# A nanobody against a bacterial DUF2795 domain-containing protein

Target sequence: MPEFYPPEPESDKKYPFGTKAILSVFKETKFPITRQEILQNYGNKEVEYKTGETMKVSEIFGDTKVDKFNSPDDLVQVFHEKLSQQ

Starting nanobody, numbered sequentially along the chain: QVQLQESGGGLVQPGGSLTLSCAASGYTISNFSQGWFRQAPGKENEGVAAIFNSGSIITYADSVKGRFTISRDNAKDTVYLRMNSLKPEDTAIYYCASWSWDLEDLYLYAYWGQGTQVTVSS

Modelled complex:
């Protein structure tokens, strides 16, 4: 089940583990960016998606149907959808 | 001053329809992602539907797929949730939210409305 996680008022639950890690990988990225550019330029980078476990950017974005990413939110959503498949 | 105001809630019979609206002021919604969340008595808040700022990514909770449709009108800074085939389990307070991740400070900027009650009962 795909999930989306804006902060809730007065809630401890904000966003899945690894969300800031994926954003850090793309900190110097200019948007828009295509899936192909992501795979070519960032594909071997690793993201800790839970304690002690990593996933490559190529695993996160390799099989998504989203081809163009217009903002950091698009990256976060695809990452969260990938996590929901694990 | 950023504000989100929900409207359109109410009492409806099972099988009925409602359309919720969320009017935004103090910012331009096209630069943000928007979504609807709900909280039923005794349950945790859950995501219902979201439309991300590109408009090409739309997500629904499994429990509402095929029945609910999220849309937005950027010219009116308004987000909608069209709810068809309503069931008693859809009874909840529905909240509109708007958010955007900022890469420079790795921070999620988010705004929430005050909620609108939807009650589905015979």

All structures and binding outcomes here are computed predictions, and none comes from an experiment.

## The CDRs and the target's helices

The first variant combines S33L, L103M and A110I. Binder S33 hydrogen-bonds to target D73, L103 lies against target L23, F31 and P72, and A110 meets target P7. After these swaps, predicted affinity falls far below that of the starting design, our template. No reliable pose emerges. Leucine cannot make the serine's hydrogen bond, but any of the three swaps could be responsible.

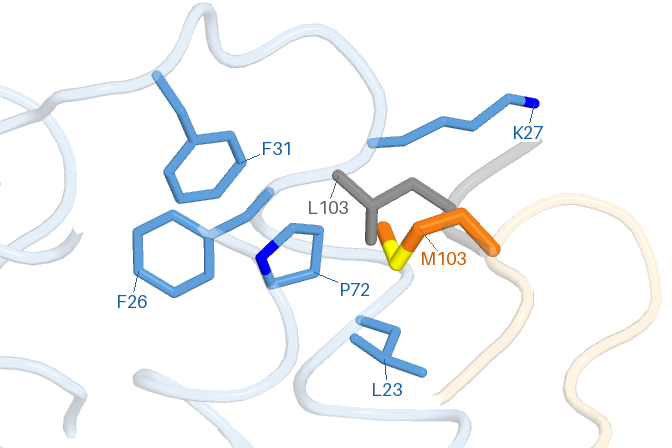
L103M near target L23, F31 and P72, with the old side chain gray, the new one orange and target residues blue. In every panel, a dashed line is a polar contact in that particular model; the text counts only contacts that most of the models share.

Next, S33R and A50V replace the binder's hydrogen-bond partner for target D73 and an alanine resting on target F4. This variant's modelled binding greatly underperforms the template, and its placement is uncertain. Arginine would complement the aspartate's charge, but both swaps add bulk, so crowding is plausible.

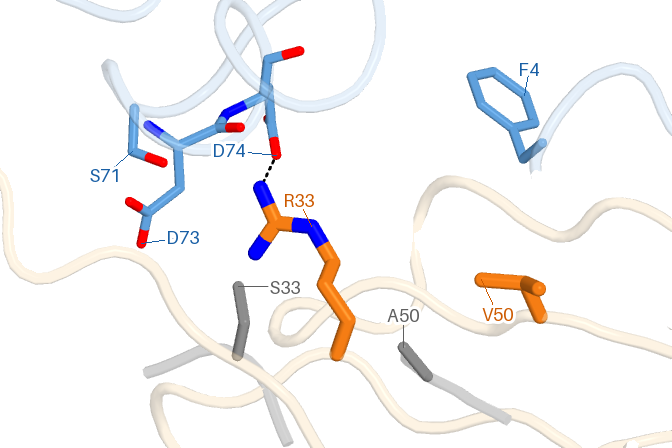
S33R and A50V with target F4, S71, D73 and D74.

F52T, S54Q and W101K come together. Binder F52 touches target Q77 and S54 touches target N70, while W101 nestles among target Y15, T19, K20, L23, D73 and V76. The variant is predicted to be a much weaker binder than the template. Without a dependable pose I can only suspect the loss of the tryptophan's broad ring.

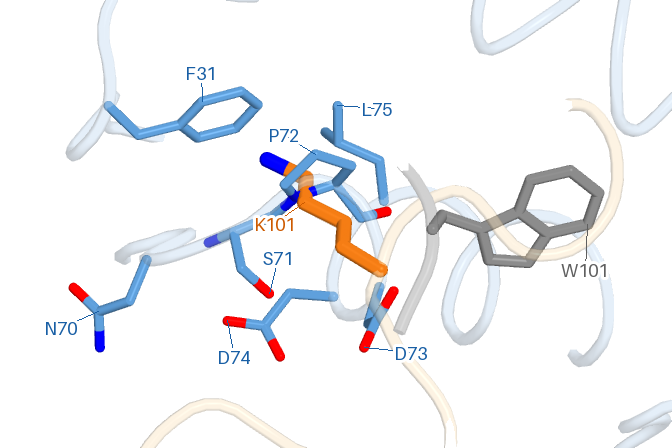
W101K laid onto the earlier design's pose, near target F31, P72, D73 and D74.

T59I and L103A alter a threonine that touches target F4 and hydrogen-bonds to target Q77, and the leucine beside target L23, F31 and P72. In the model, this variant binds far more weakly than the template and has no settled position. Removing a hydroxyl and trimming a hydrophobic contact could each be costly.

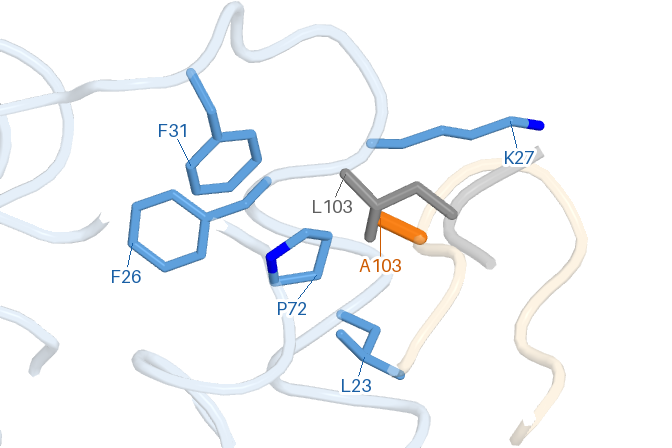
L103A with target L23, F26, K27, F31 and P72.

F52H, W99K and L106E change binder residues that contact target Q77, P6 and L23, respectively. The predicted hold on the target is much looser. The pose is unreliable, though putting charges against proline and leucine is a likely liability.

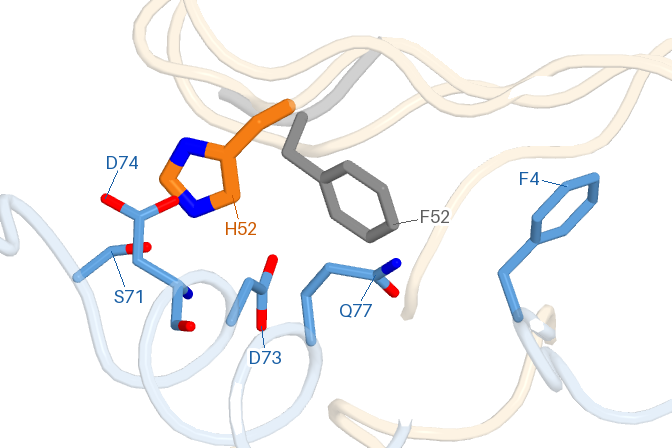
F52H laid onto the earlier design's pose, near target D73, D74 and Q77.

## Around target D73 and Q77

S100R replaces a binder serine that only grazes target D73. According to the model, binding is essentially unaffected, and the template stays. The arginine also just brushes D73, apparently forming no useful salt bridge, while binder F37 picks up target P7.

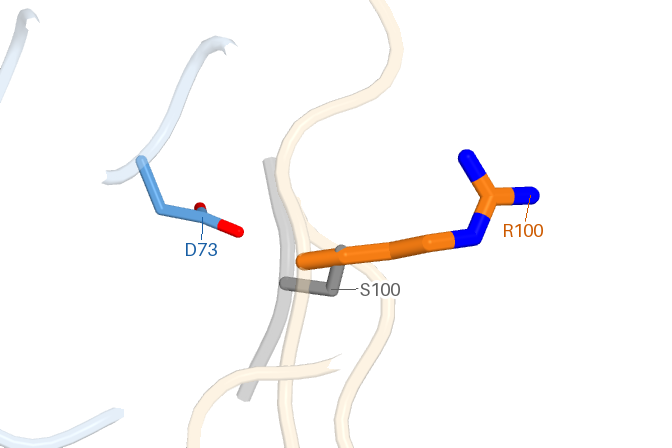
S100R beside target D73.

S33T returns to the binder serine that hydrogen-bonds to target D73. With this swap, the binder shows a predicted gain in affinity and becomes the template. Threonine keeps the bond. Its methyl group may steady the hydroxyl, though the contacts themselves show no difference.

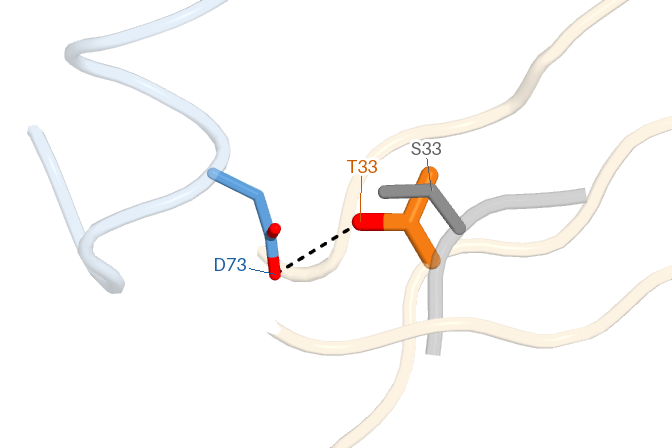
S33T beside target D73.

F52Q and L108I follow. In this template, binder F52 lies against target D73 and Q77, and L108 against target P7 and Y15. The variant's computed binding falls far short of the template's. No trustworthy pose shows whether the polar amide or the differently branched isoleucine is at fault.

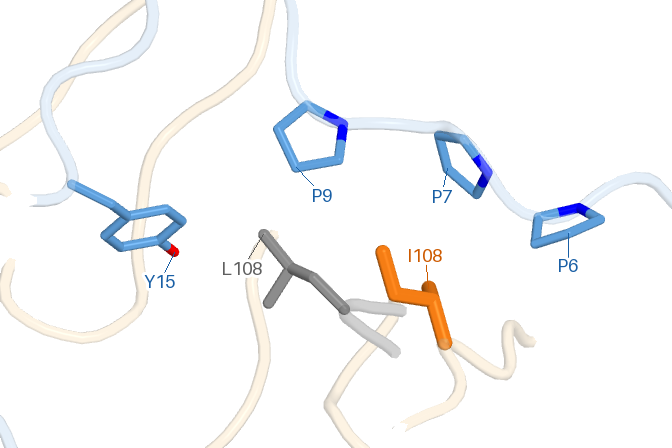
L108I with target P6, P7, P9 and Y15.

F52Q is then combined with L106G and A110Q, at binder residues touching target L23 and P7, respectively. This variant is expected to be a far weaker binder than the template, again without a clear pose. Glycine gives up a hydrophobic contact and may loosen CDR3, but no swap is isolated.

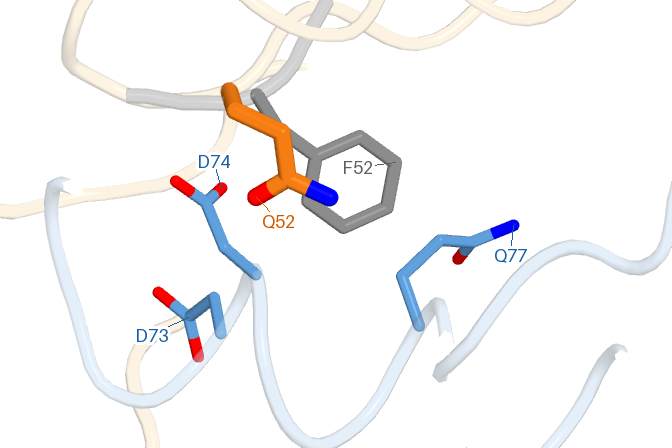
F52Q with target D73, D74 and Q77.

F52S alone removes the ring lying against target D73 and Q77. The binder is predicted to bind more strongly than the template, and the swap is kept. Serine only skims target D74 and Q77, but binder A50 and I57 gain backbone hydrogen bonds with Q77, and binder S100 bonds to D73. Binder N53 and A110 lose contacts with target S71 and P7. A small side chain probably lets CDR2 settle closer. The earlier threonine, histidine and glutamine all came with other swaps, so they say little about this position.

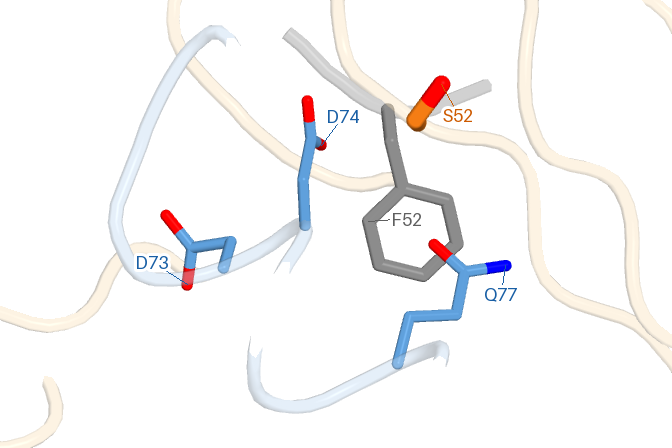
F52S with target D73, D74 and Q77.

## The rim and target N70

N31T, E104R and Y107D lie at the periphery. Binder E104 has a backbone hydrogen bond with target K27, while N31 and Y107 make no lasting contact. The modelled grip is much looser than the template's. None of the new residues holds a contact, so the K27 bond is gone. Arginine near that lysine may be repelled, although the three effects cannot be separated.

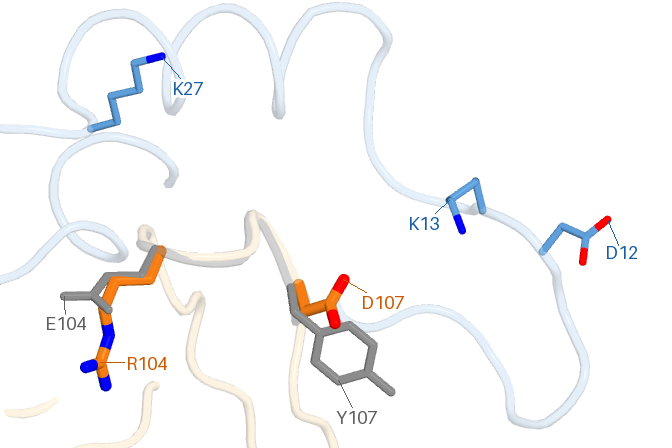
Y107D and E104R with target D12, K13 and K27.

S54Q, S56D and S100R come next. Binder S54 brushes target N70, S56 has no stable partner, and S100 now hydrogen-bonds to target D73. According to the model, the combination increases binding, and all three enter the template. Binder Q54 rests against N70 and D56 hydrogen-bonds to it, while R100 only grazes D73. The fuller hold on N70 may outweigh both the lost bond and the like charges of binder D56 and target D74.

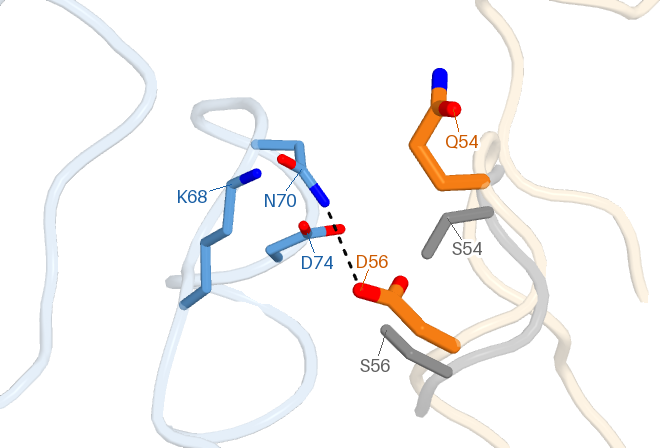
S56D and S54Q with target K68, N70 and D74.

## CDR3 and the patch around target L23

L103E and Y107R change the binder leucine now against target L23, K27 and P72, and a tyrosine without a steady partner. After these swaps, predicted affinity drops far below the template's. E103 only just reaches P72, R107 finds no partner, and the binder shifts. Its framework gains contacts with target K14, P16 and H80, but Q54 leaves target N70 and W101 leaves target Y15. A carboxylate probably suits this largely hydrophobic patch poorly.

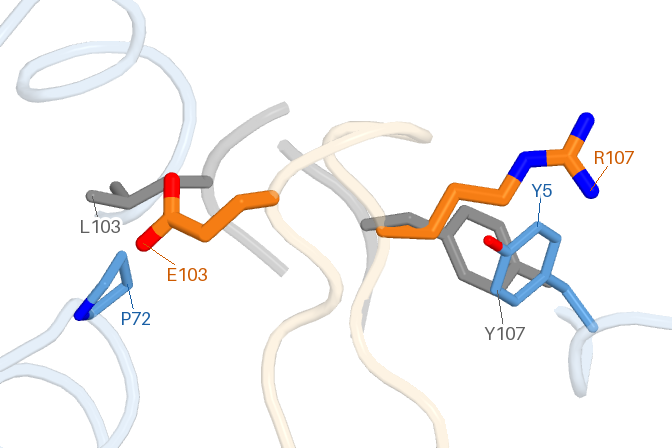
L103E and Y107R near target Y5 and P72, with the old binder laid onto the new pose.

W101I, on its own, replaces the ring among target Y15, T19, K20, L23, D73 and V76. This variant's predicted binding greatly underperforms the template. The pose shifts, and isoleucine keeps L23, V76 and the backbone hydrogen bond with D73 and adds target P72, but loses Y15, T19 and K20. Being hydrophobic is apparently not enough, as the site seems to need the ring's reach.

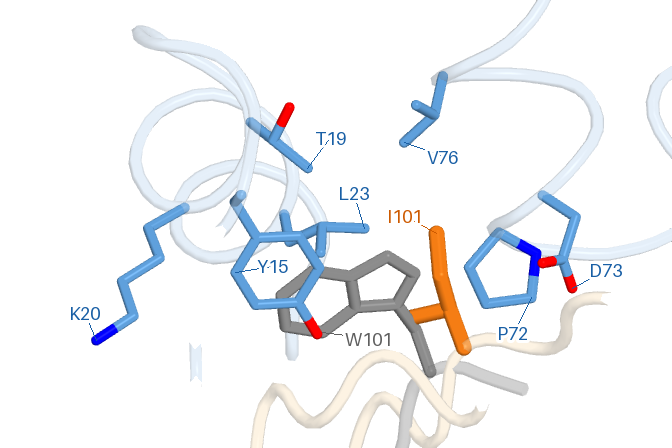
W101I with target Y15, T19, K20, L23, P72, D73 and V76.

A97G and D105T alter two CDR3 residues with no sustained target contact. The variant is predicted to be a stronger binder than the template and replaces it. Neither new residue makes a steady contact either, so the contacts do not explain the gain. An effect on loop shape is possible.

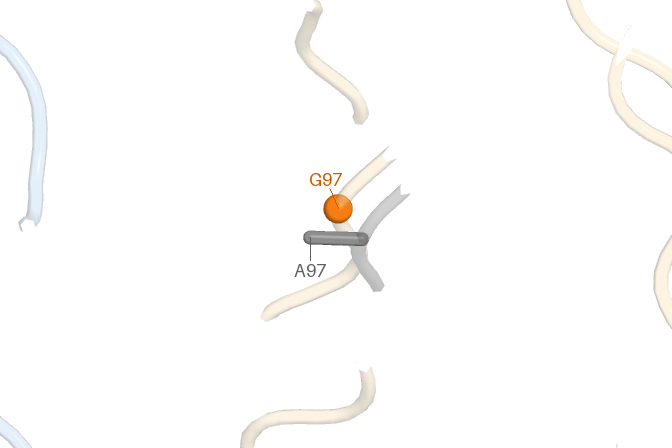
A97G, with no target residue close enough to be drawn.

## CDR2 and target Q77

N53W and T59L replace a binder asparagine that skims target S71 and the threonine that touches target F4 and E81 and hydrogen-bonds to Q77. In the model, this variant binds far more weakly than the template. W53 lies against target S71 and D73, binder T33 regains a hydrogen bond to D73, and L59 touches F4, Q77 and E81. However, Q77 loses its bonds with binder positions 50, 57 and 59. That network likely matters more than the added surface, though either swap could have disturbed it.

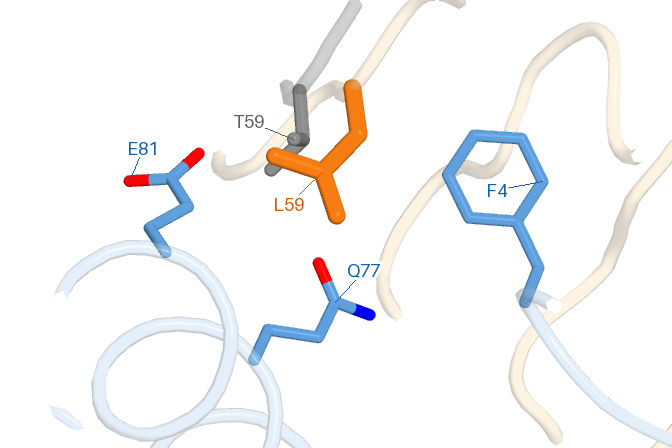
T59L with target F4, Q77 and E81.

## The whole interface

The best design carries S33T, F52S, S54Q, S56D, A97G, S100R and D105T. It has a confidently modelled interface and is predicted to bind far better than the start.

Final sequence: QVQLQESGGGLVQPGGSLTLSCAASGYTISNFTQGWFRQAPGKENEGVAAISNQGDIITYADSVKGRFTISRDNAKDTVYLRMNSLKPEDTAIYYCGSWRWDLETLYLYAYWGQGTQVTVSS

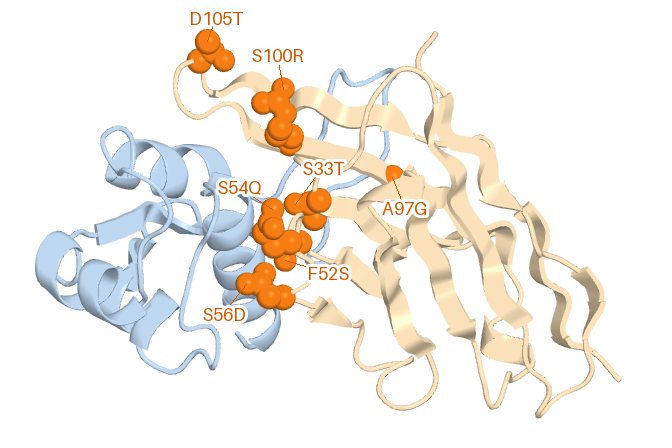
The final complex, with the target pale blue, the binder pale orange and side chains that differ from the start as orange spheres.

Against the target's helices, the predictions favor a large aromatic at binder position 101, spanning target Y15 to V76, with leucines at 103 and 106 covering target L23. They favor a small serine at binder 52 and threonines at 33 and 59, with target Q77 hydrogen-bonded by T59 and through backbone bonds with A50 and I57. Polar side chains at binder 54 and 56 suit target N70, though they were only improvements as part of a combination. Binder F37 and W112 cover the target's proline-rich stretch from F4 to P9, and Y107 bonds to target K13, but none was varied alone.

The predictions argue against shrinking binder W101. More tentatively, since the evidence comes from combined swaps, they disfavor charges at binder 103 or 106, bulk at 33, and trading the hydrogen bonds around target Q77 for hydrophobic contact.